# Mutating a minibinder against the uS3c KH domain

The target was the KH type-2 domain of small ribosomal subunit protein uS3c from Arabidopsis thaliana: VQKNIRISSGMEGIARIEIQKRIDLIQIIIYMGFPKLLIEDKPRRVEELQMNVQKELNCVNRKLNIAITRIS

The starting design was a 73-residue minibinder: DDFDLVLERDASGRARLRARDRDTGIEVEAEFASARERGRLMRKVRAAGFSPENERLIRVAARMFEVLIELLN

Co-folded model of the target and the binder:
Amino acid sequence: VQKNIRISSGMEGIARIEIQKRIDLIQIIIYMGFPKLLIEDKPRRVEELQMNVQKELNCVNRKLNIAITRIS
Amino acid sequence: DDFDLVLERDASGRARLRARDRDTGIEVEAEFASARERGRLMRKVRAAGFSPENERLIRVAARMFEVLIELLN
């Protein structure tokens, strides 16, 4: 009897978050291997996360950009 | 006014956070693996002397990282 073993690429989750705060802008960039797994499968959770971040940061004087992008 | 924050996941799955306020020169680097370690992270951040706004960004980044990992597992 043989067992089939699937080996993940190792880049399926979140690899890196960058935040840059400047005078008029807070930029958040999320790098992940398969962003579609999050954006397409859990769009309400992504929207909820963005709303909670905006509320917690209280960005009345700055724009807030949140981007999710693929590694490499 | 210039604050940079990077949170990375290494090959072992541990997170490393690095924060730098270019106006004051304050920096912190810390590792954590779970939500339980977030309290230790924030104590280190508070001791470093970041502004309240920058502390908030660090806390948000750590929480965001935890939430996103949970959503993908």

All structures and binding outcomes here were predicted by computation, and none came from an assay.

The site had two main parts. The binder's first strand paired with the backbone of a target strand running from A15 to K21, with acidic binder residues meeting target R16, K21, R22 and R62. Alongside it, the binder's second helix covered a hydrophobic groove between the target's sheet (I17, I28, I30) and helices (L38, L49, V53).

Mutations always refer to the binder, and target residues are labelled as such. Each mutant was compared with the parent sequence, meaning the best design at that point.

## 1. F3W and M64L

F3, on the first strand, lay against target K21, while M64, on the second helix, reached target I17, I28, I30 and L49. The mutant was predicted to bind about as well as the parent sequence, which was retained. W3 added target I19, and L64 traded target I17 and I28 for V53. Leucine apparently offered enough hydrophobic surface for the groove.

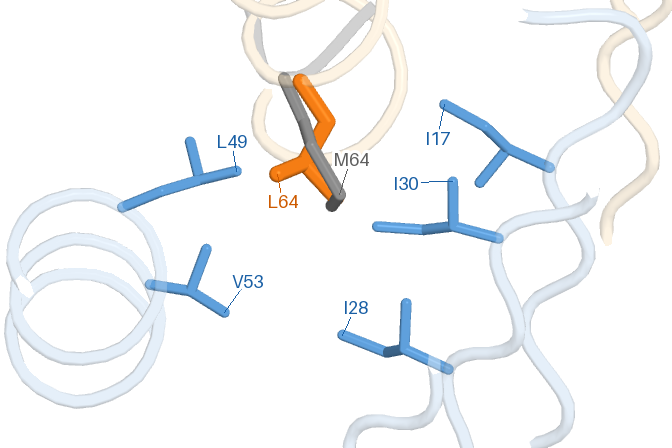
M64L among target I17, I28, I30, L49 and V53, with the old side chain gray, the new one orange and target residues blue. Here and below, any dashes link polar atoms that lie close in one sampled model; the description keeps to bonds found in a majority of the models.

## 2. F3D and L57Y

F3 rested on target K21, and binder L57, on the second helix, touched target K21, I26 and L57. With both mutations, modelled binding dropped sharply. D3 formed a salt bridge with target R16 but sat near the like-charged target E18, while Y57 hydrogen-bonded to target R62. Position 3 lost its backbone pairing and salt bridges broke elsewhere, suggesting that the strand had slipped, though either mutation could have contributed.

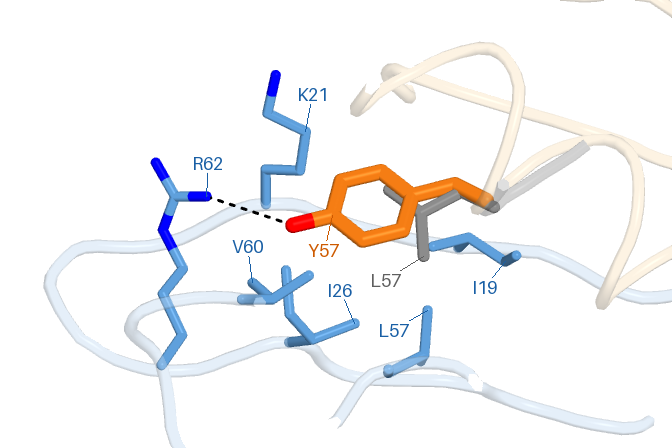
L57Y with target I19, K21, I26, L57, V60 and R62.

## 3. F3L and L5V

On the first strand, F3 and L5 met target K21 and I19, respectively, through both backbone and side chain. This form was expected to grip about as tightly as the parent sequence and was not kept. V5 lost side-chain contact with target I19, but the backbone bonds survived and probably mattered more.

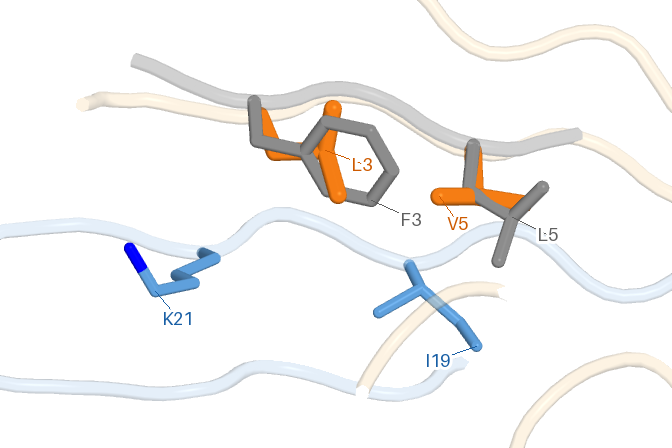
F3L and L5V beside target I19 and K21.

## 4. E27A and L57I

E27, on the third strand, had no lasting contact with the target; binder L57 touched target K21, I26 and L57. The mutant was predicted to bind slightly more avidly and became the parent sequence. I57 settled against target I19 and K21, while A27 stayed out of contact. Branched isoleucine may have fitted the target strand better, although an indirect effect of E27A remained possible.

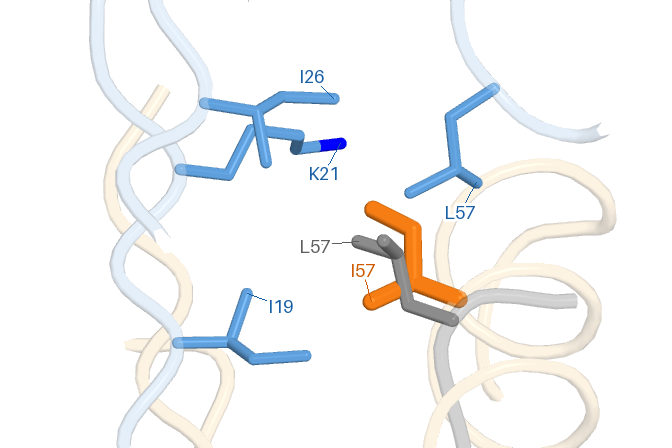
L57I with target I19, K21, I26 and L57.

## 5. L5W and A61F

L5 lay against target I19, and A61, on the second helix, only grazed target I17 and I19. With this pair, computed binding fell steeply. Both new rings contacted target I19, F61 also met target I17, and binder I57 lost target I19. Two large side chains converging on one spot may have crowded the seam between the binder's strand and helix.

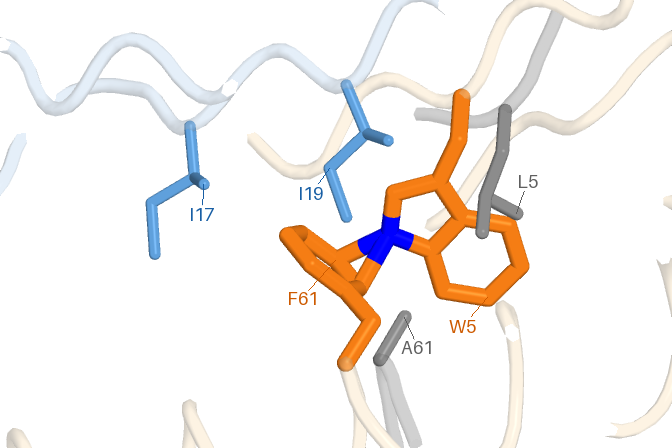
L5W and A61F beside target I17 and I19.

## 6. L5I and M64N

L5 touched target I19, and M64 sat among target I17, I28, I30, L49 and V53. This form was modelled as gripping less tightly. I5 preserved leucine's contacts, whereas N64 let go of those groove isoleucines and hydrogen-bonded to target E56. A short polar amide was probably a poor replacement for a side chain that reached the oily floor of the groove.

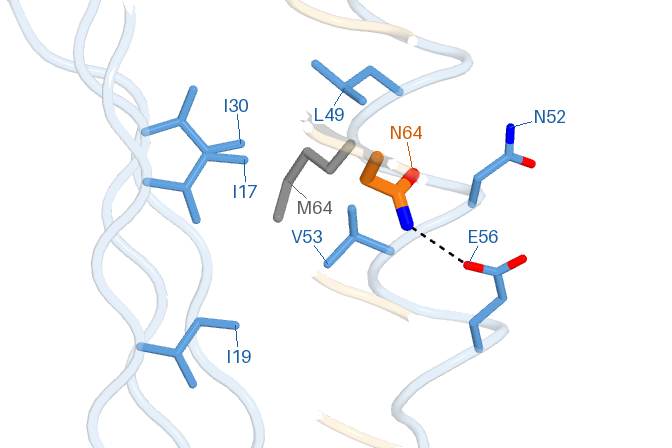
M64N with target I17, I19, I30, L49, N52, V53 and E56.

## 7. L7F and M64I

L7 paired through its backbone with target I17, and M64 occupied the groove. The mutant was expected to bind much as the parent sequence did, so neither mutation was kept. F7 maintained the pairing and I64 touched the same residues as methionine, although some salt bridges disappeared elsewhere. Position 64 again seemed to accept an aliphatic substitute.

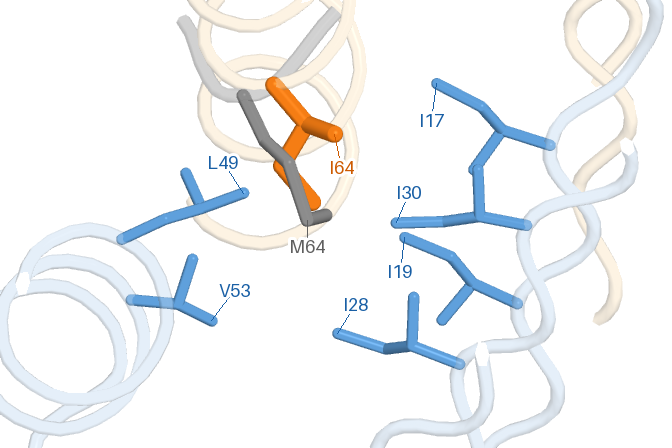
M64I among target I17, I19, I28, I30, L49 and V53.

## 8. D1Q and L72R

In the parent sequence, D1 formed salt bridges with target K21 and R62, and L72, ending the second helix, brushed target E12, I14, A15 and M32. With both replaced, predicted binding dropped. Q1 touched target R22, and R72 hydrogen-bonded to the backbone of target G10. Lost charge pairing or a new charge beside a largely nonpolar patch could each have been responsible.

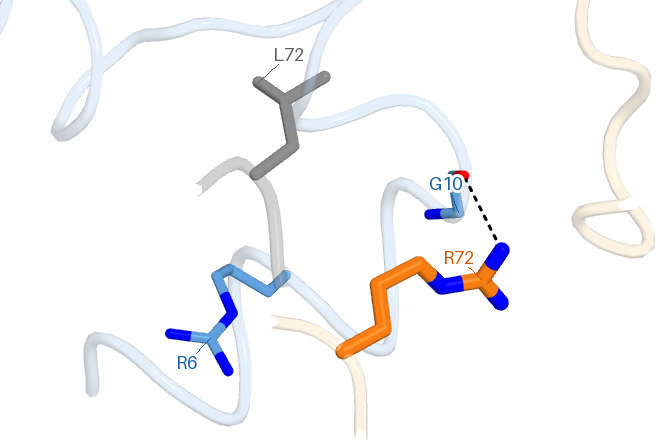
L72R near target R6 and G10, with the old binder superimposed on the new pose.

## 9. M64F and V67M

M64 filled the centre of the groove, and V67, a helical turn away, touched target L49. This form had a weaker computed grip. F64 lost target I28, M67 stayed on target L49, and binder I57 lost target I19. The added bulk may have kept the helix from seating fully, though the two mutations were not tested separately.

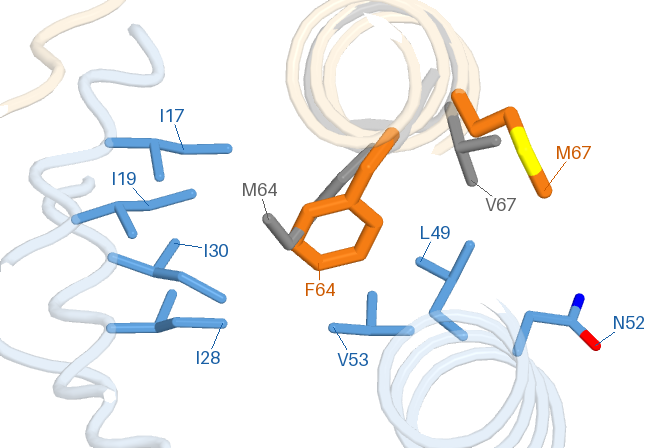
M64F and V67M with target I17, I19, I28, I30, L49, N52 and V53.

## 10. V6D and L7I

V6 made only glancing contact with target R16, I17 and E18, and L7 paired with the backbone of target I17. The mutant was predicted to bind about as avidly as the parent sequence, which stayed in place. D6 remained marginal, forming no salt bridge with target R16, and I7 kept the pairing. This stretch seemed to rely mainly on its backbone.

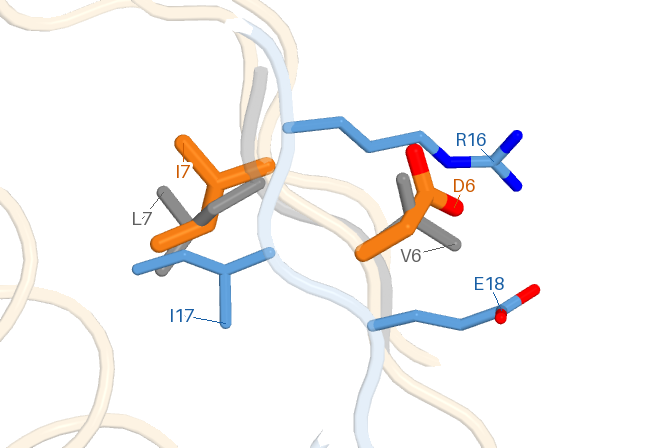
V6D and L7I beside target R16, I17 and E18.

## 11. F3W and V60W

F3 lay on target K21, and binder V60, on the second helix, touched target V53, E56 and L57. With tryptophan at both positions, modelled binding declined. W3 added target I19; W60 added target I19 and I28 and a hydrogen bond to target N52. However, binder E53 and I57 no longer nestled against target K21. Since F3W had appeared in a neutral mutant, crowding by W60 was the likelier cause.

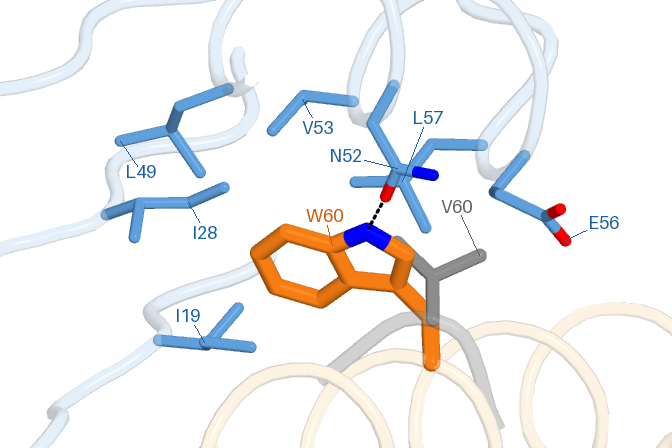
V60W among target I19, I28, L49, N52, V53, E56 and L57.

## 12. L5F and A30V

L5 contacted target I19, while A30, on the third strand, had no consistent target partner. This form was expected to hold the target about as tightly and was not carried forward. F5 reproduced leucine's contacts, and V30 gained none. Position 5 could apparently accommodate a ring, at least while position 61 remained small.

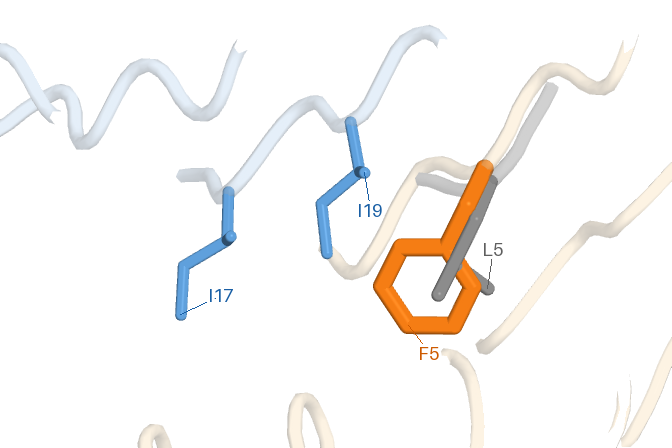
L5F beside target I17 and I19.

## 13. F3L and L71I

F3 rested on target K21. L71, late in the second helix, touched target L38 and R45, and its backbone hydrogen-bonded to target K42. The mutant was predicted to bind less avidly. L3 kept the old contacts, I71 exchanged target L38 for L37, and binder I57 and V60 lost target I19 and V53, respectively. The helix may have shifted, but the contacts did not reveal which mutation was responsible.

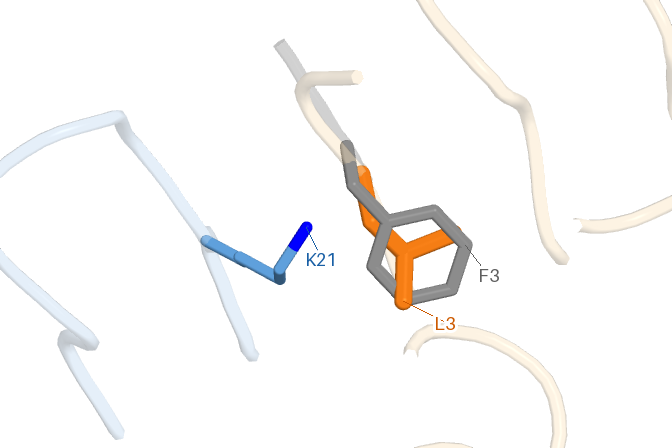
F3L beside target K21.

## 14. L5V and L71I

L5 lay against target I19, and L71 against target L38 and R45. With this pair, computed binding rose slightly, and the mutant became the parent sequence. V5 kept only its backbone pairing. I71 retained leucine's partners and also leaned on target K42, while binder L68 gained target L38 and L72 gained target I14. The helix end may have seated more snugly, but neither mutation had brought a gain in its earlier pairing, so context seemed to matter.

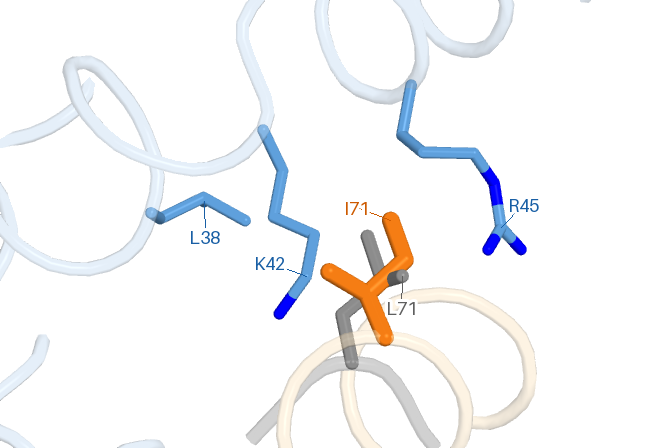
L71I with target L38, K42 and R45.

## 15. I69L and N73F

I69, on the second helix, skimmed target I14, and the terminal N73 had no stable contact. This form's predicted grip was about the same, leaving the parent sequence unchanged. L69 drew away, while F73 reached target R6 and I7. Contacts between chain ends, which are often mobile, may have been worth little, or were offset by the lost salt bridge from binder R63 to target E56.

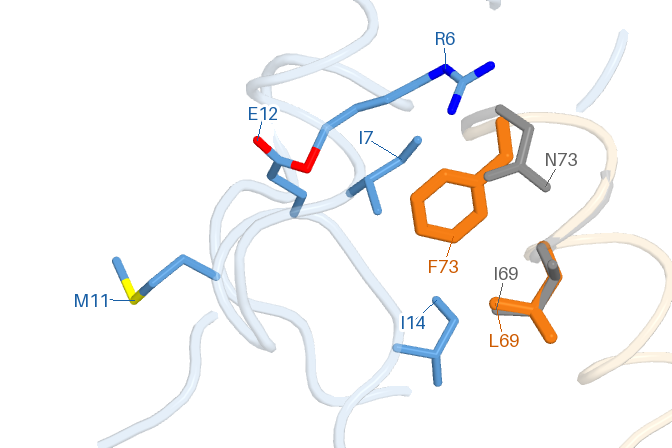
I69L and N73F with target R6, I7, M11, E12 and I14.

## 16. L7V and F65Y

L7 paired with the backbone of target I17, and F65, on the second helix, covered target I14 and I17. The mutant was predicted to bind more avidly and became the parent sequence. V7 and Y65 kept the same partners, and the tyrosine hydroxyl showed no hydrogen bond to the target. Elsewhere, A61 gained target I19 and L72 gained target L37. Subtle resettling of the helix was plausible, but the local contacts did not explain the gain or single out either mutation.

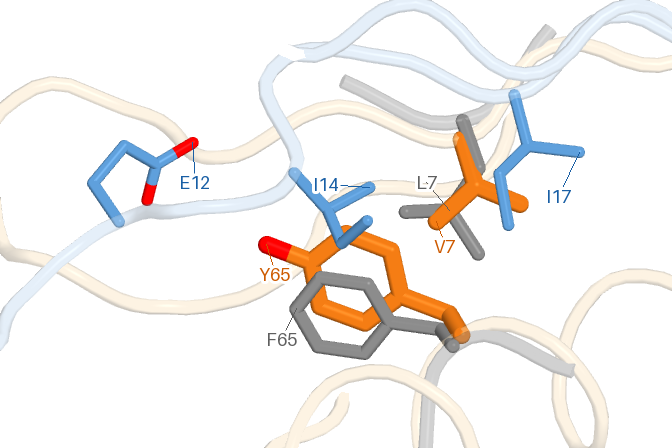
L7V and F65Y near target E12, I14 and I17.

## 17. D1S and N54D

D1 lay along target K21, R22 and I23, with salt bridges to target K21 and R62; N54, early in the second helix, hydrogen-bonded to target K21. With both mutated, modelled binding held steady, and the parent sequence was retained. S1 almost disengaged, while D54 formed a salt bridge with target K21. The new charge pair may have compensated for those lost.

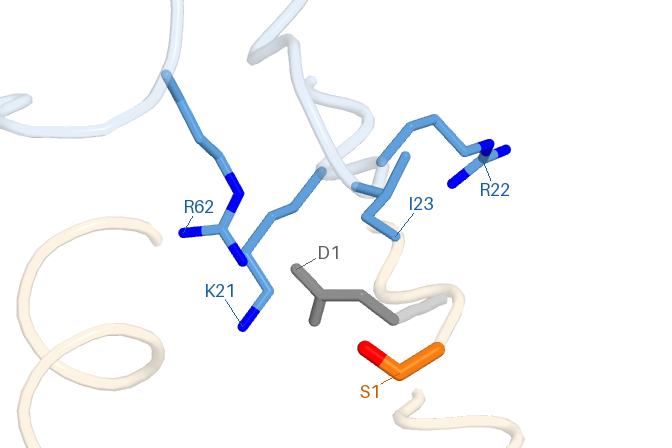
D1S with target K21, R22, I23 and R62.

## 18. F3L and I69M

F3 touched target K21, and I69 now rested on target I14. This form was computed to grip about as tightly and was not adopted. L3 preserved the contacts of F3 and M69 added target G13, while binder D2 lost its salt bridge with target R22. Both swaps kept hydrophobic character, which probably limited their effect.

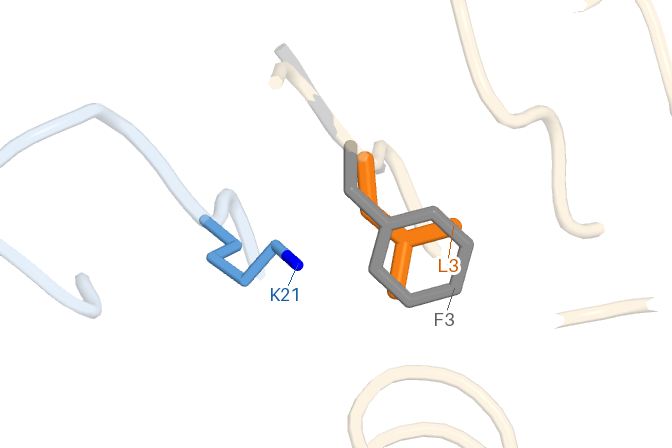
F3L next to target K21.

## 19. D1S and F3L

D1 paired its charge with target K21 and R62, and F3 lay against target K21. The mutant was expected to bind much like the parent sequence and did not replace it. Those side-chain contacts vanished, but S1 and L3 both hydrogen-bonded to target K21 through their backbones, which may have sufficed to hold the strand end.

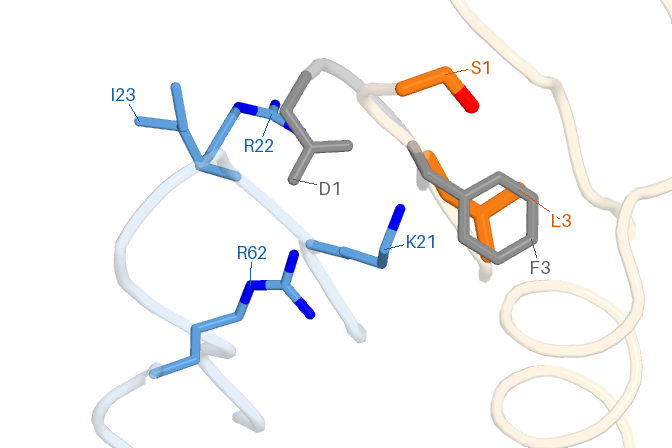
D1S and F3L with target K21, R22, I23 and R62.

## The final design and what the target wants

The best design was mutant 16, carrying L5V, L7V, E27A, L57I, F65Y and L71I, and it was predicted to bind far better than the starting design.

Its sequence was: DDFDVVVERDASGRARLRARDRDTGIAVEAEFASARERGRLMRKVRAAGFSPENERIIRVAARMYEVLIEILN

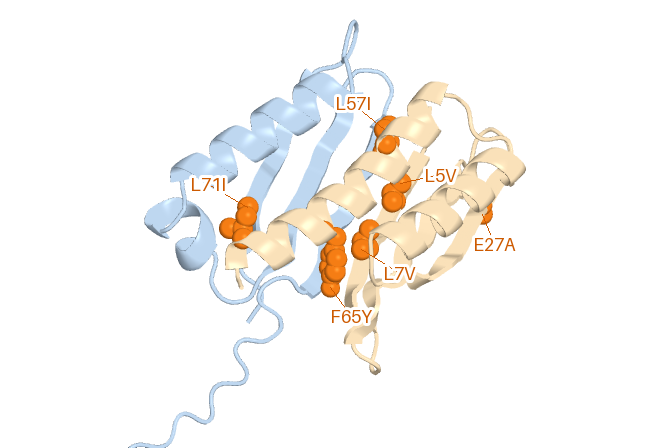
The final complex, with the target pale blue, the binder pale orange and side chains that differ from the start as orange spheres.

The predictions favored a binder strand whose positions 3, 5 and 7 paired with the backbones of target K21, I19 and I17. Several hydrophobic side chains were tolerated there, and the best design used phenylalanine, valine and valine. Around the edges, acidic binder residues 1, 2, 4, 8 and 53 complemented target R16, K21, R22 and R62, while binder R59 and R63 met target E56. Several of these salt bridges appeared dispensable.

On the helix, the predictions favored moderately sized nonpolar side chains facing the groove: isoleucine at 57, valine at 60 and 67, alanine at 61, and methionine, leucine or isoleucine at 64. Y65 covered target I14 and I17, and L68, I71 and L72 gathered around target L38.

The predictions argued against large aromatics at 57, 60, 61 and 64, a polar residue at 64, aspartate at 3 and arginine at 72. Because every mutant carried two mutations, these preferences remained inferences. Overall, modest swaps that preserved the strand pairing and the helix's fit did better in the models than bulky ones that reached for extra contacts.